# Substitutions in a nanobody designed against an Ancylobacter PqqD family protein

The target is a PqqD family protein from Ancylobacter.

Target sequence: MELDCVLRVSPLASFQPLGDSAVVLRIDSGQLYSANATAQALLSAMDGERTLADIASLLMDDFHVDRDVLERDLLALSRQLLDDGIVDQVPSAS

Starting nanobody (numbered sequentially, not by an antibody scheme): QVQLQESGGGLVQAGGSLRLSCAASGRTFSDYNMGWFRQAPGKEREFVAAINYNGGSTNYADSVKGRFTISRDNAKNTVYLQMNSLKPEDTAVYYCAANSLYSDNYENGYWGQGTQVTVSS

A model of the two together, with the target as the first chain:
């Protein structure tokens, strides 16, 4: 998992914001997940075009931490979301 | 742990109304966001409605907006789905769901057993 990766919410997952949290369903398995504020912000910023680095830049104003801490947290969370099938990596189109 | 039990399903004619209930037991109900999902045979489970722990925020699927209302009564540990202007395409098993509000970890939510709603034309 690299900062130049582009991710999207999987078409087999349902992401539903709810206040500063979210409900996430894996449609194929029926597995239900709770997303905290950081996970909700990350998932809401995934548009299939932004890299994780772009998302880190976008979220820097919302989270009062050093950039390297935010990037590390986003990478770790993105790996977990990918492993659970909540997000997919978007292949390079160019 | 929380245990969820749905009730109030049944057979209803198109244009009719039904109110689903979901009773929660176990942990403190006010710690959970609650939701309703539905699944018709041979189809994927889909989101219907959600309500946060204190009722301050709700979200609805576009297909049910204006017809369905989610609410909760934390004194009774119960979440409701008021379904009005029912259509045959609303026919499904309806599932109650709970997600912990205060978990620091990415963790699994909880499902009820489901209640059948059948809307005849």
């Amino acid at each position: 998992m690299e900062l130049d990766c582009v991710l999207r919410v999987s078409p087999l997952a349902s992401f539903q914001p709810l206040g500063d949290s979210a409900v996430v369903l894996r449609i194929d398995s029926g597995q239900l997940y709770s997303a905290n504020a950081t996970a909700q912000a990350l998932l809401s910023a995934m548009d299939g075009e932004r890299t994780l680095a772009d998302i880190a830049s976008l979220l820097m104003d919302d989270f009062h931490v050093d950039r390297d801490v935010l990037e590390r947290d986003l990478l770790a969370l993105s790996r977990q979301l990918l492993d659970d099938g909540i997000v997919d990596q978007v292949p390079s189109a160019s | 742990q929380v245990q969820l039990q749905e009730s109030g399903g049944g057979l209803v004619q198109a244009g009719g109304s039904l109110r689903l209930s979901c009773a929660a037991s176990g942990r403190t109900f006010s710690d959970y966001n609650m939701g309703w999902f539905r699944q018709a045979p041979g189809k994927e489970r889909e989101f219907v409605a959600a309500i946060n722990y204190n009722g301050g925020s709700t979200n609805y699927a576009d297909s049910v907006k204006g017809r369905f209302t989610i609410s909760r009564d934390n004194a009774k540990n119960t979440v409701y789905l008021q379904m009005n202007s029912l259509k045959p395409e609303d026919t499904a098993v309806y599932y109650c769901a709970a997600n912990s509000l205060y978990s620091d970890n990415y963790e699994n939510g909880y499902w009820g057993q489901g209640t059948q709603v059948t809307v005849s034309s």

All structures and changes in binding described here are predictions, not measurements.

## 1. N99V and N108S

With N99V and N108S in CDR3, the nanobody scores above the starting design, which has no reliable bound pose. V99 lies against target L32, Y33 and S34, and S108 hydrogen-bonds to target Q31. Valine plausibly suits this partly nonpolar strand better than asparagine, although neither substitution is isolated here. This variant becomes the working design.

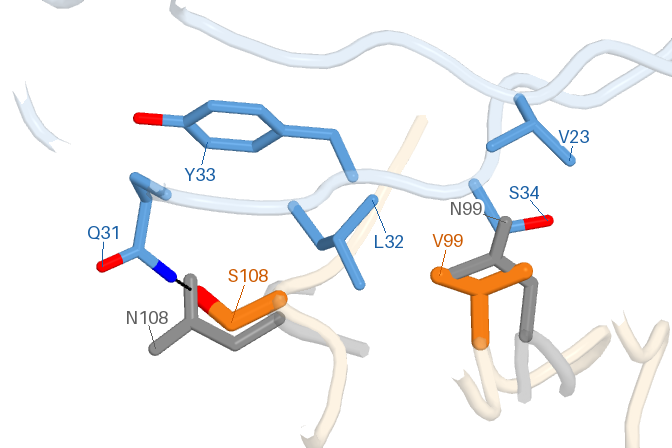
N99V and N108S beside target V23 and Q31–S34, with old side chains in gray, new ones in orange and target residues in blue. Here and below, any dashes link polar atoms that lie close in one sampled model; the text follows the consensus of the predictions, so the two can differ.

## 2. L101I and S108N

The CDR3 pair L101I and S108N leaves computed binding about level. Neither leucine nor isoleucine at 101 keeps steady contact with the target, and N108 hydrogen-bonds to target Q31 as serine does. The working design is retained.

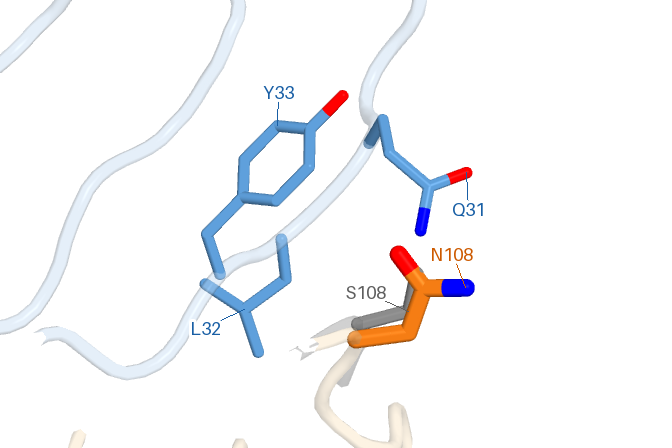
S108N beside target Q31, L32 and Y33.

## 3. N52L

N52L, in CDR2, underperforms the working design in silico and is dropped. N52 rests against target L18, whereas the variant cannot be placed with confidence. Leucine might seem a natural partner for another leucine, but the size or polar amide of asparagine may matter more here.

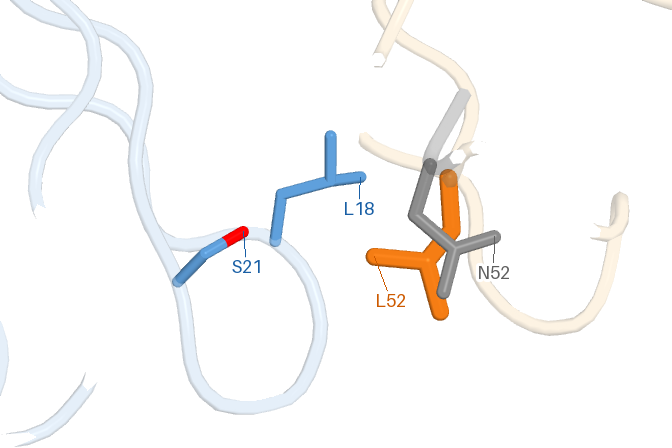
N52L with target L18 and S21.

## 4. Y106W and G109K

Combining Y106W and G109K in CDR3 makes the nanobody less likely to bind, by the model. In the working design, Y106 contacts target Y33 and D84, and G109 shares a main-chain hydrogen bond with target L32. The variant has no dependable pose and is set aside. Lysine may disturb a backbone shape that glycine allows, or tryptophan may be too bulky.

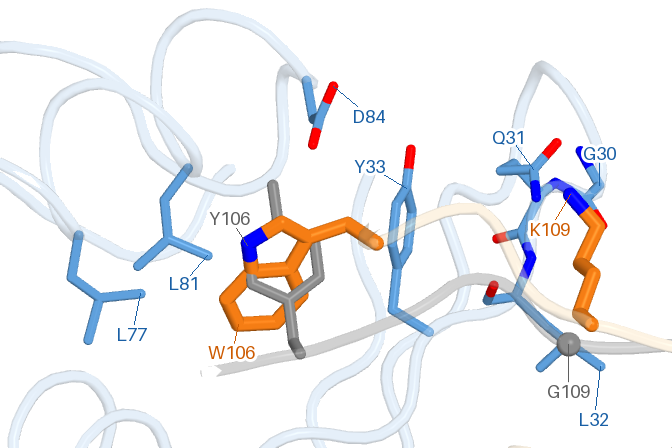
Y106W and G109K overlaid on the earlier design's pose, with target G30–Y33, L77, L81 and D84.

## 5. N59W and S108F

When N59W in CDR2 is paired with S108F in CDR3, computed binding goes down. N59 hydrogen-bonds to the backbone of target P17, and S108 to target Q31; with both replaced, no reliable pose emerges. Large rings may fit poorly in place of these small polar groups, but their separate effects are unknown. Neither is kept.

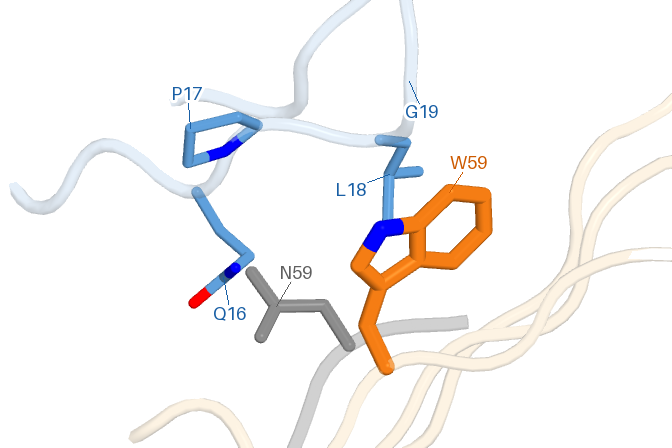
N59W beside target Q16–G19.

## 6. D104L

The CDR3 substitution D104L scores about the same as the working design and is not adopted. Aspartate only grazes target N36, while leucine hydrogen-bonds to it through the binder's main chain. At this stage, the side chain at 104 appears to contribute little.

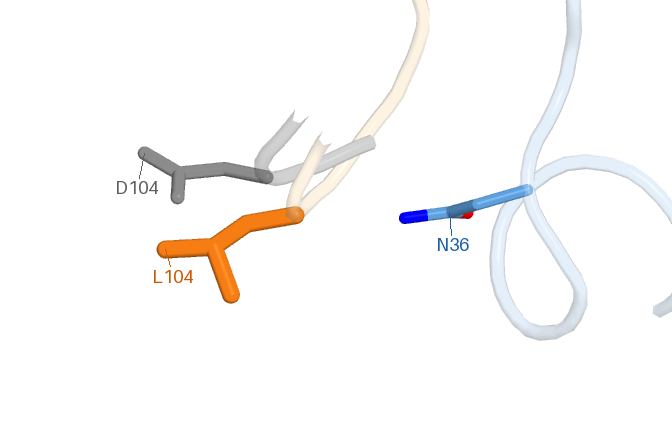
D104L next to target N36.

## 7. S100L and Y110W

S100L and Y110W, both in CDR3, make little difference in silico. The main chain at 100 still hydrogen-bonds to target S34, and either ring at 110 merely brushes target L32, so the added bulk seems to find little to cover. Binder N105 gains a hydrogen bond to target N36, and Y106 gains packing against target I86, without evident benefit. The working design stands.

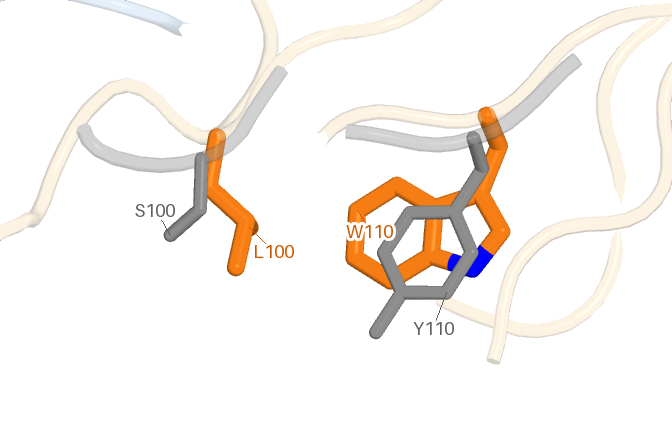
S100L and Y110W, with no target residue near enough to be drawn.

## 8. S108N

With S108N alone, the nanobody is about as likely to bind as before, by the model. Both side chains hydrogen-bond to target Q31, and serine is kept. Because this variant differs from the start only by N99V, it suggests that valine supplies most of the gain in variant 1.

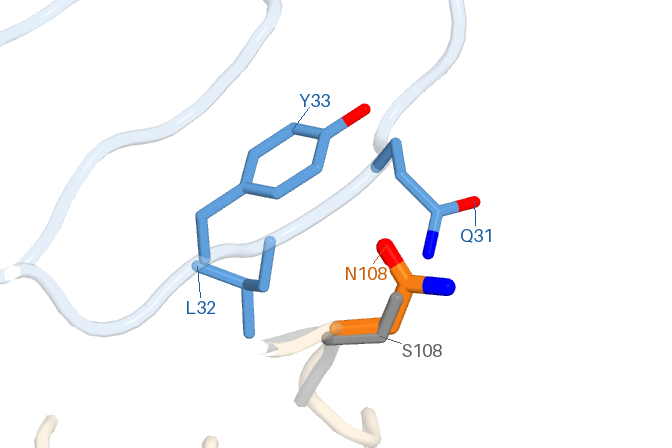
S108N with target Q31–Y33.

## 9. V99T and S100T

After V99T and S100T in CDR3, computed binding is essentially unchanged. T99, similar in shape to valine, preserves the packing against target L32, Y33 and S34 and adds a hydrogen bond to S34. Position 100 loses its main-chain bond to that serine, perhaps offsetting the addition. Binder N105 also bonds to target N36, and Y106 reaches target I86. Neither substitution is carried forward.

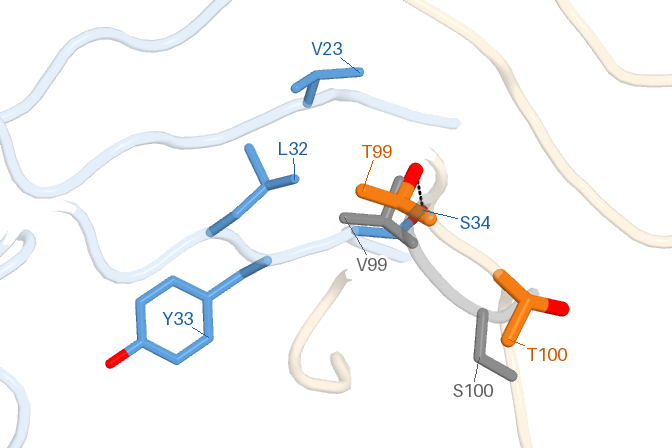
V99T and S100T beside target V23 and L32–S34.

## 10. S103D and D104S

S103D and D104S swap adjacent CDR3 residues, and the variant scores level with the working design. Position 103 loses its glancing contact with target S34 and N36, while 104 continues to skim N36. The hydrogen bond from binder S108 to target Q31 also disappears, suggesting that it is dispensable. The swap is not retained.

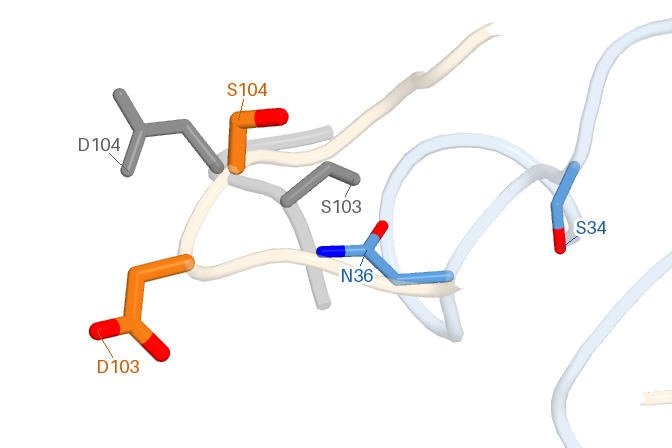
S103D and D104S near target S34 and N36.

## 11. Y106Q and S108F

Together, Y106Q and S108F in CDR3 roughly match the working design in silico. Q106 gives up the tyrosine's packing against target Y33 and D84 and has no stable partner. F108 lies against target Q31 instead of hydrogen-bonding to it, and binder V99 gains contact with target V23. These losses and gains may cancel, and the working design stays.

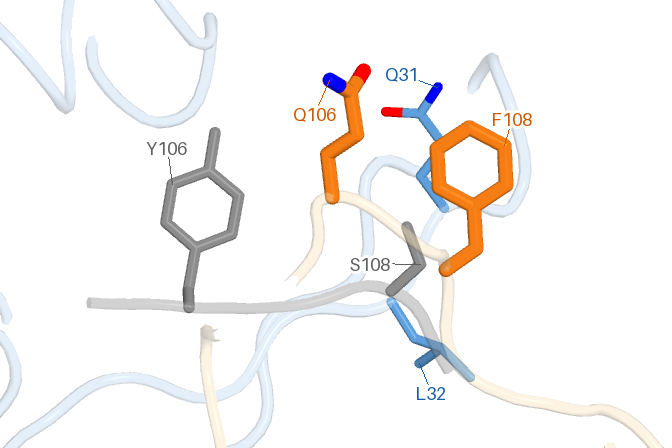
Y106Q and S108F near target Q31 and L32, with the old binder overlaid on the new pose.

## 12. N105Y and E107R

With N105Y and E107R in CDR3, computed binding goes up sharply, and this variant becomes the working design. The original residues make only faint contacts. Y105 now packs against target Y33 and the helical residues L77, Q80, L81 and D84, and hydrogen-bonds to D84. R107 lies along target Q31 and Y33 and forms a salt bridge with D84.

The ring plausibly fills a largely nonpolar space between strand and helix, while arginine complements an acidic residue that glutamate would repel. The gain belongs to the pair, since both change together.

Other contacts shift too. Binder V99 trades target Y33 for V23, and the main chains of S103 and Y106 gain hydrogen bonds to target N36 and S34, respectively. The bonds from S108 to target Q31 and from G109 to target L32 are lost.

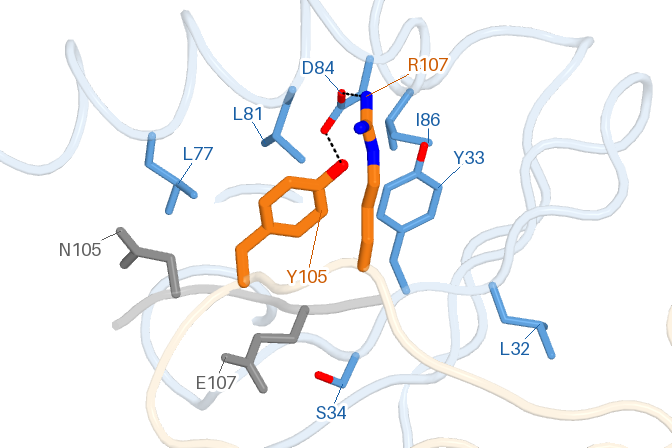
N105Y and E107R among target Y33, L77, L81, D84 and I86.

## 13. V99I and S108N

The CDR3 variant carrying V99I and S108N scores below the working design and is discarded. I99 keeps contact with target V23 and S34 but loses L32. S108 pairs its backbone with that of target L32, whereas N108 hardly reaches it. A looser fit around L32 may explain the decline, and either substitution could cause it.

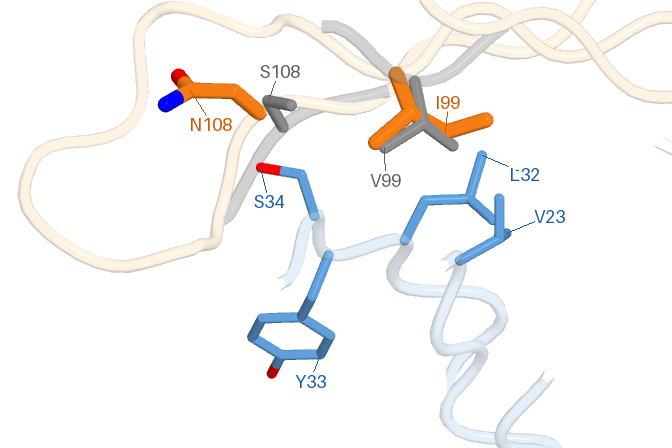
V99I and S108N with target V23 and L32–S34.

## 14. N52I and Y102L

N52I in CDR2 and Y102L in CDR3 leave the nanobody far less likely to bind, by the model. I52 still rests on target L18, and position 102 goes from brushing target S34 and N36 to brushing only N36. These local contacts do not explain so large a drop.

Elsewhere, binder S57, V99 and Y105 lose packing against target L18, V23 and Y33, respectively. New contacts from Y106 to target Y33 and D84, and a main-chain bond from R107 to target S34, apparently do not compensate. Neither substitution is kept.

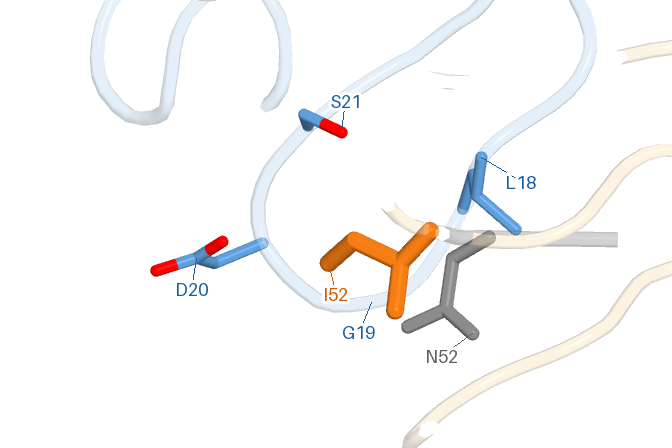
N52I beside target L18–S21.

## 15. Y106Q

Y106Q, alone in CDR3, outperforms the working design in silico and is carried forward. Both residues make the same backbone-to-backbone hydrogen bond with target S34, so the contact changes lie elsewhere. Binder A97 gains packing against target L32, and D104 settles against target T38 and bonds to its backbone, while S100 loses its main-chain bond to target S34.

Removing the ring may let the loop seat more closely. In variant 11 this substitution brings no net gain, but there it accompanies S108F and lacks Y105 and R107 as neighbors.

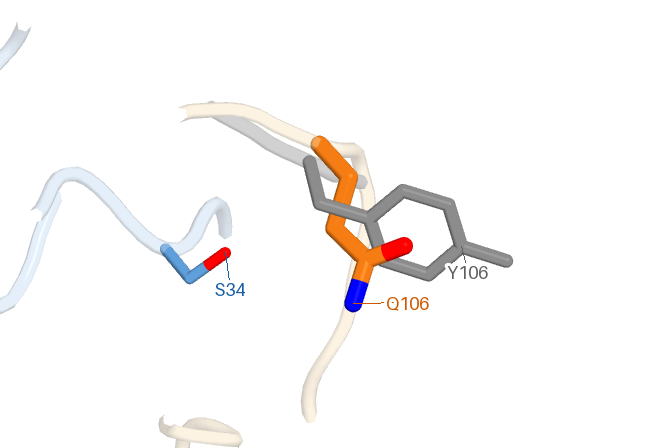
Y106Q next to target S34.

## 16. D104S and R107E

With D104S and R107E in CDR3, computed binding goes down steeply, and the variant is rejected. D104 pairs its main chain with target N36, lies against target T38 and A39 and hydrogen-bonds to their backbone; S104 only grazes target S34 and N36. E107 still contacts target Q31 and Y33 and adds a hydrogen bond to Q31, but the salt bridge to D84 is gone.

Binder F37 also loses target V23, and S103 loses its bond to target N36, although Y105 gains packing against target D84. Charge repulsion at 107 and lost anchoring at 104 are both plausible causes.

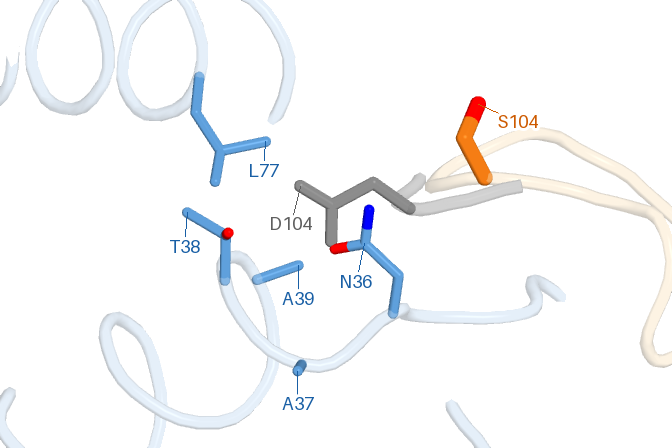
D104S with target N36–A39 and L77.

## 17. N59D and S103I

N59D in CDR2, combined with S103I in CDR3, scores far below the working design. The hydrogen bonds from N59 to the backbone of target P17 and from the S103 main chain to target N36 both give way to marginal contacts. Unlike asparagine, charged aspartate cannot donate a hydrogen bond to a backbone carbonyl, and isoleucine may distort the loop. Either could be responsible, and both are dropped.

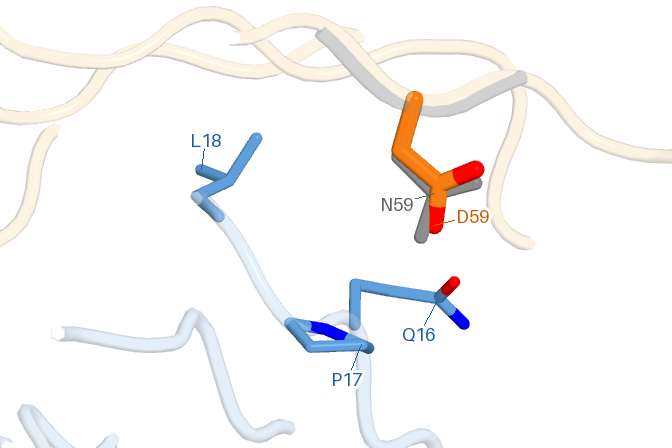
N59D beside target Q16, P17 and L18.

## 18. V99T and S108N

The CDR3 combination of V99T and S108N underperforms in silico and is not adopted. T99 keeps target S34 but loses V23 and L32, and N108 loses the backbone pairing with L32. Binder D104 lets go of target T38 and its bond to A39, gaining a bond to N36. F37 gains packing against target L32, and the S100 main chain bonds to target S34.

Both substitutions are tolerated earlier, in variants 8 and 9, so either their combination or the reseated loop appears less forgiving.

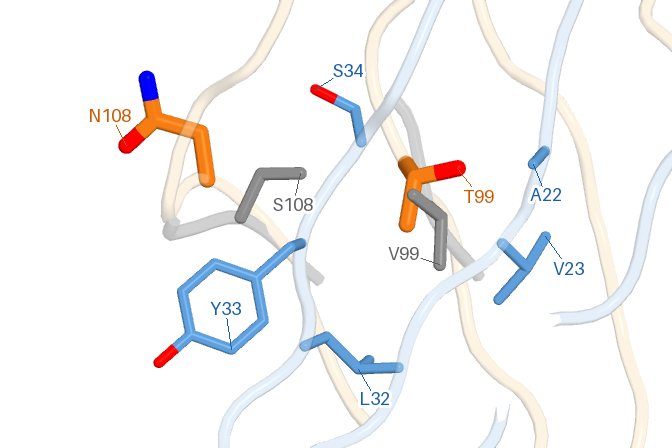
V99T and S108N with target A22, V23 and L32–S34.

## Final design and interface preferences

The best design is variant 15, which carries N99V, N105Y, Y106Q, E107R and N108S. It scores far above the starting nanobody, and its interface is predicted with moderate confidence.

Final sequence: QVQLQESGGGLVQAGGSLRLSCAASGRTFSDYNMGWFRQAPGKEREFVAAINYNGGSTNYADSVKGRFTISRDNAKNTVYLQMNSLKPEDTAVYYCAAVSLYSDYQRSGYWGQGTQVTVSS

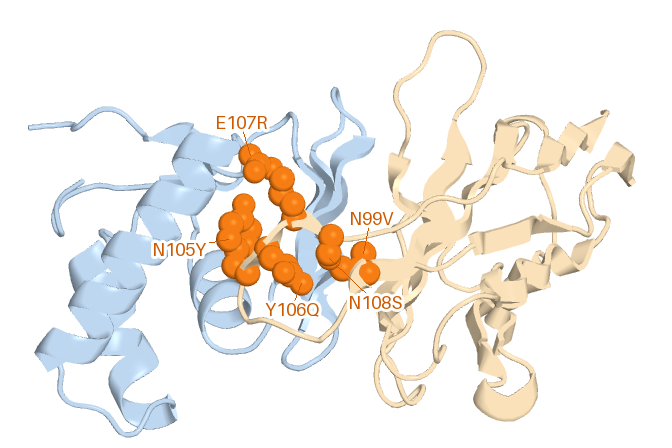
The final complex, with the target in pale blue, the binder in pale orange and side chains that differ from the start as orange spheres.

The predictions favor a CDR3 that runs along target L32–N36, with backbone hydrogen bonds from binder positions 103, 104, 106 and 108. On that footing, they favor tyrosine at 105, against target Y33 and the L77–D84 helix, together with a positive side chain at 107 facing target D84. Compact, nonpolar valine suits 99, beside target V23 and L32. Once Y105 and R107 are present, glutamine is preferred to tyrosine at 106, and D104 then engages target T38 and A39.

Outside CDR3, the favored design keeps asparagine at 52 beside target L18 and at 59 beside the target P17 backbone. Binder N33, A50 and S57 also surround L18, while framework F37 and W111 cover the nonpolar patch of target V23, L25 and L32, although none of these five is varied.

The predictions argue against branched hydrophobic residues at 52. With less certainty, because the evidence comes from paired substitutions, they also disfavor an acid at 107, aspartate or tryptophan at 59, isoleucine at 103, W106 with K109, and changes at 99 and 108 that loosen contact with target L32.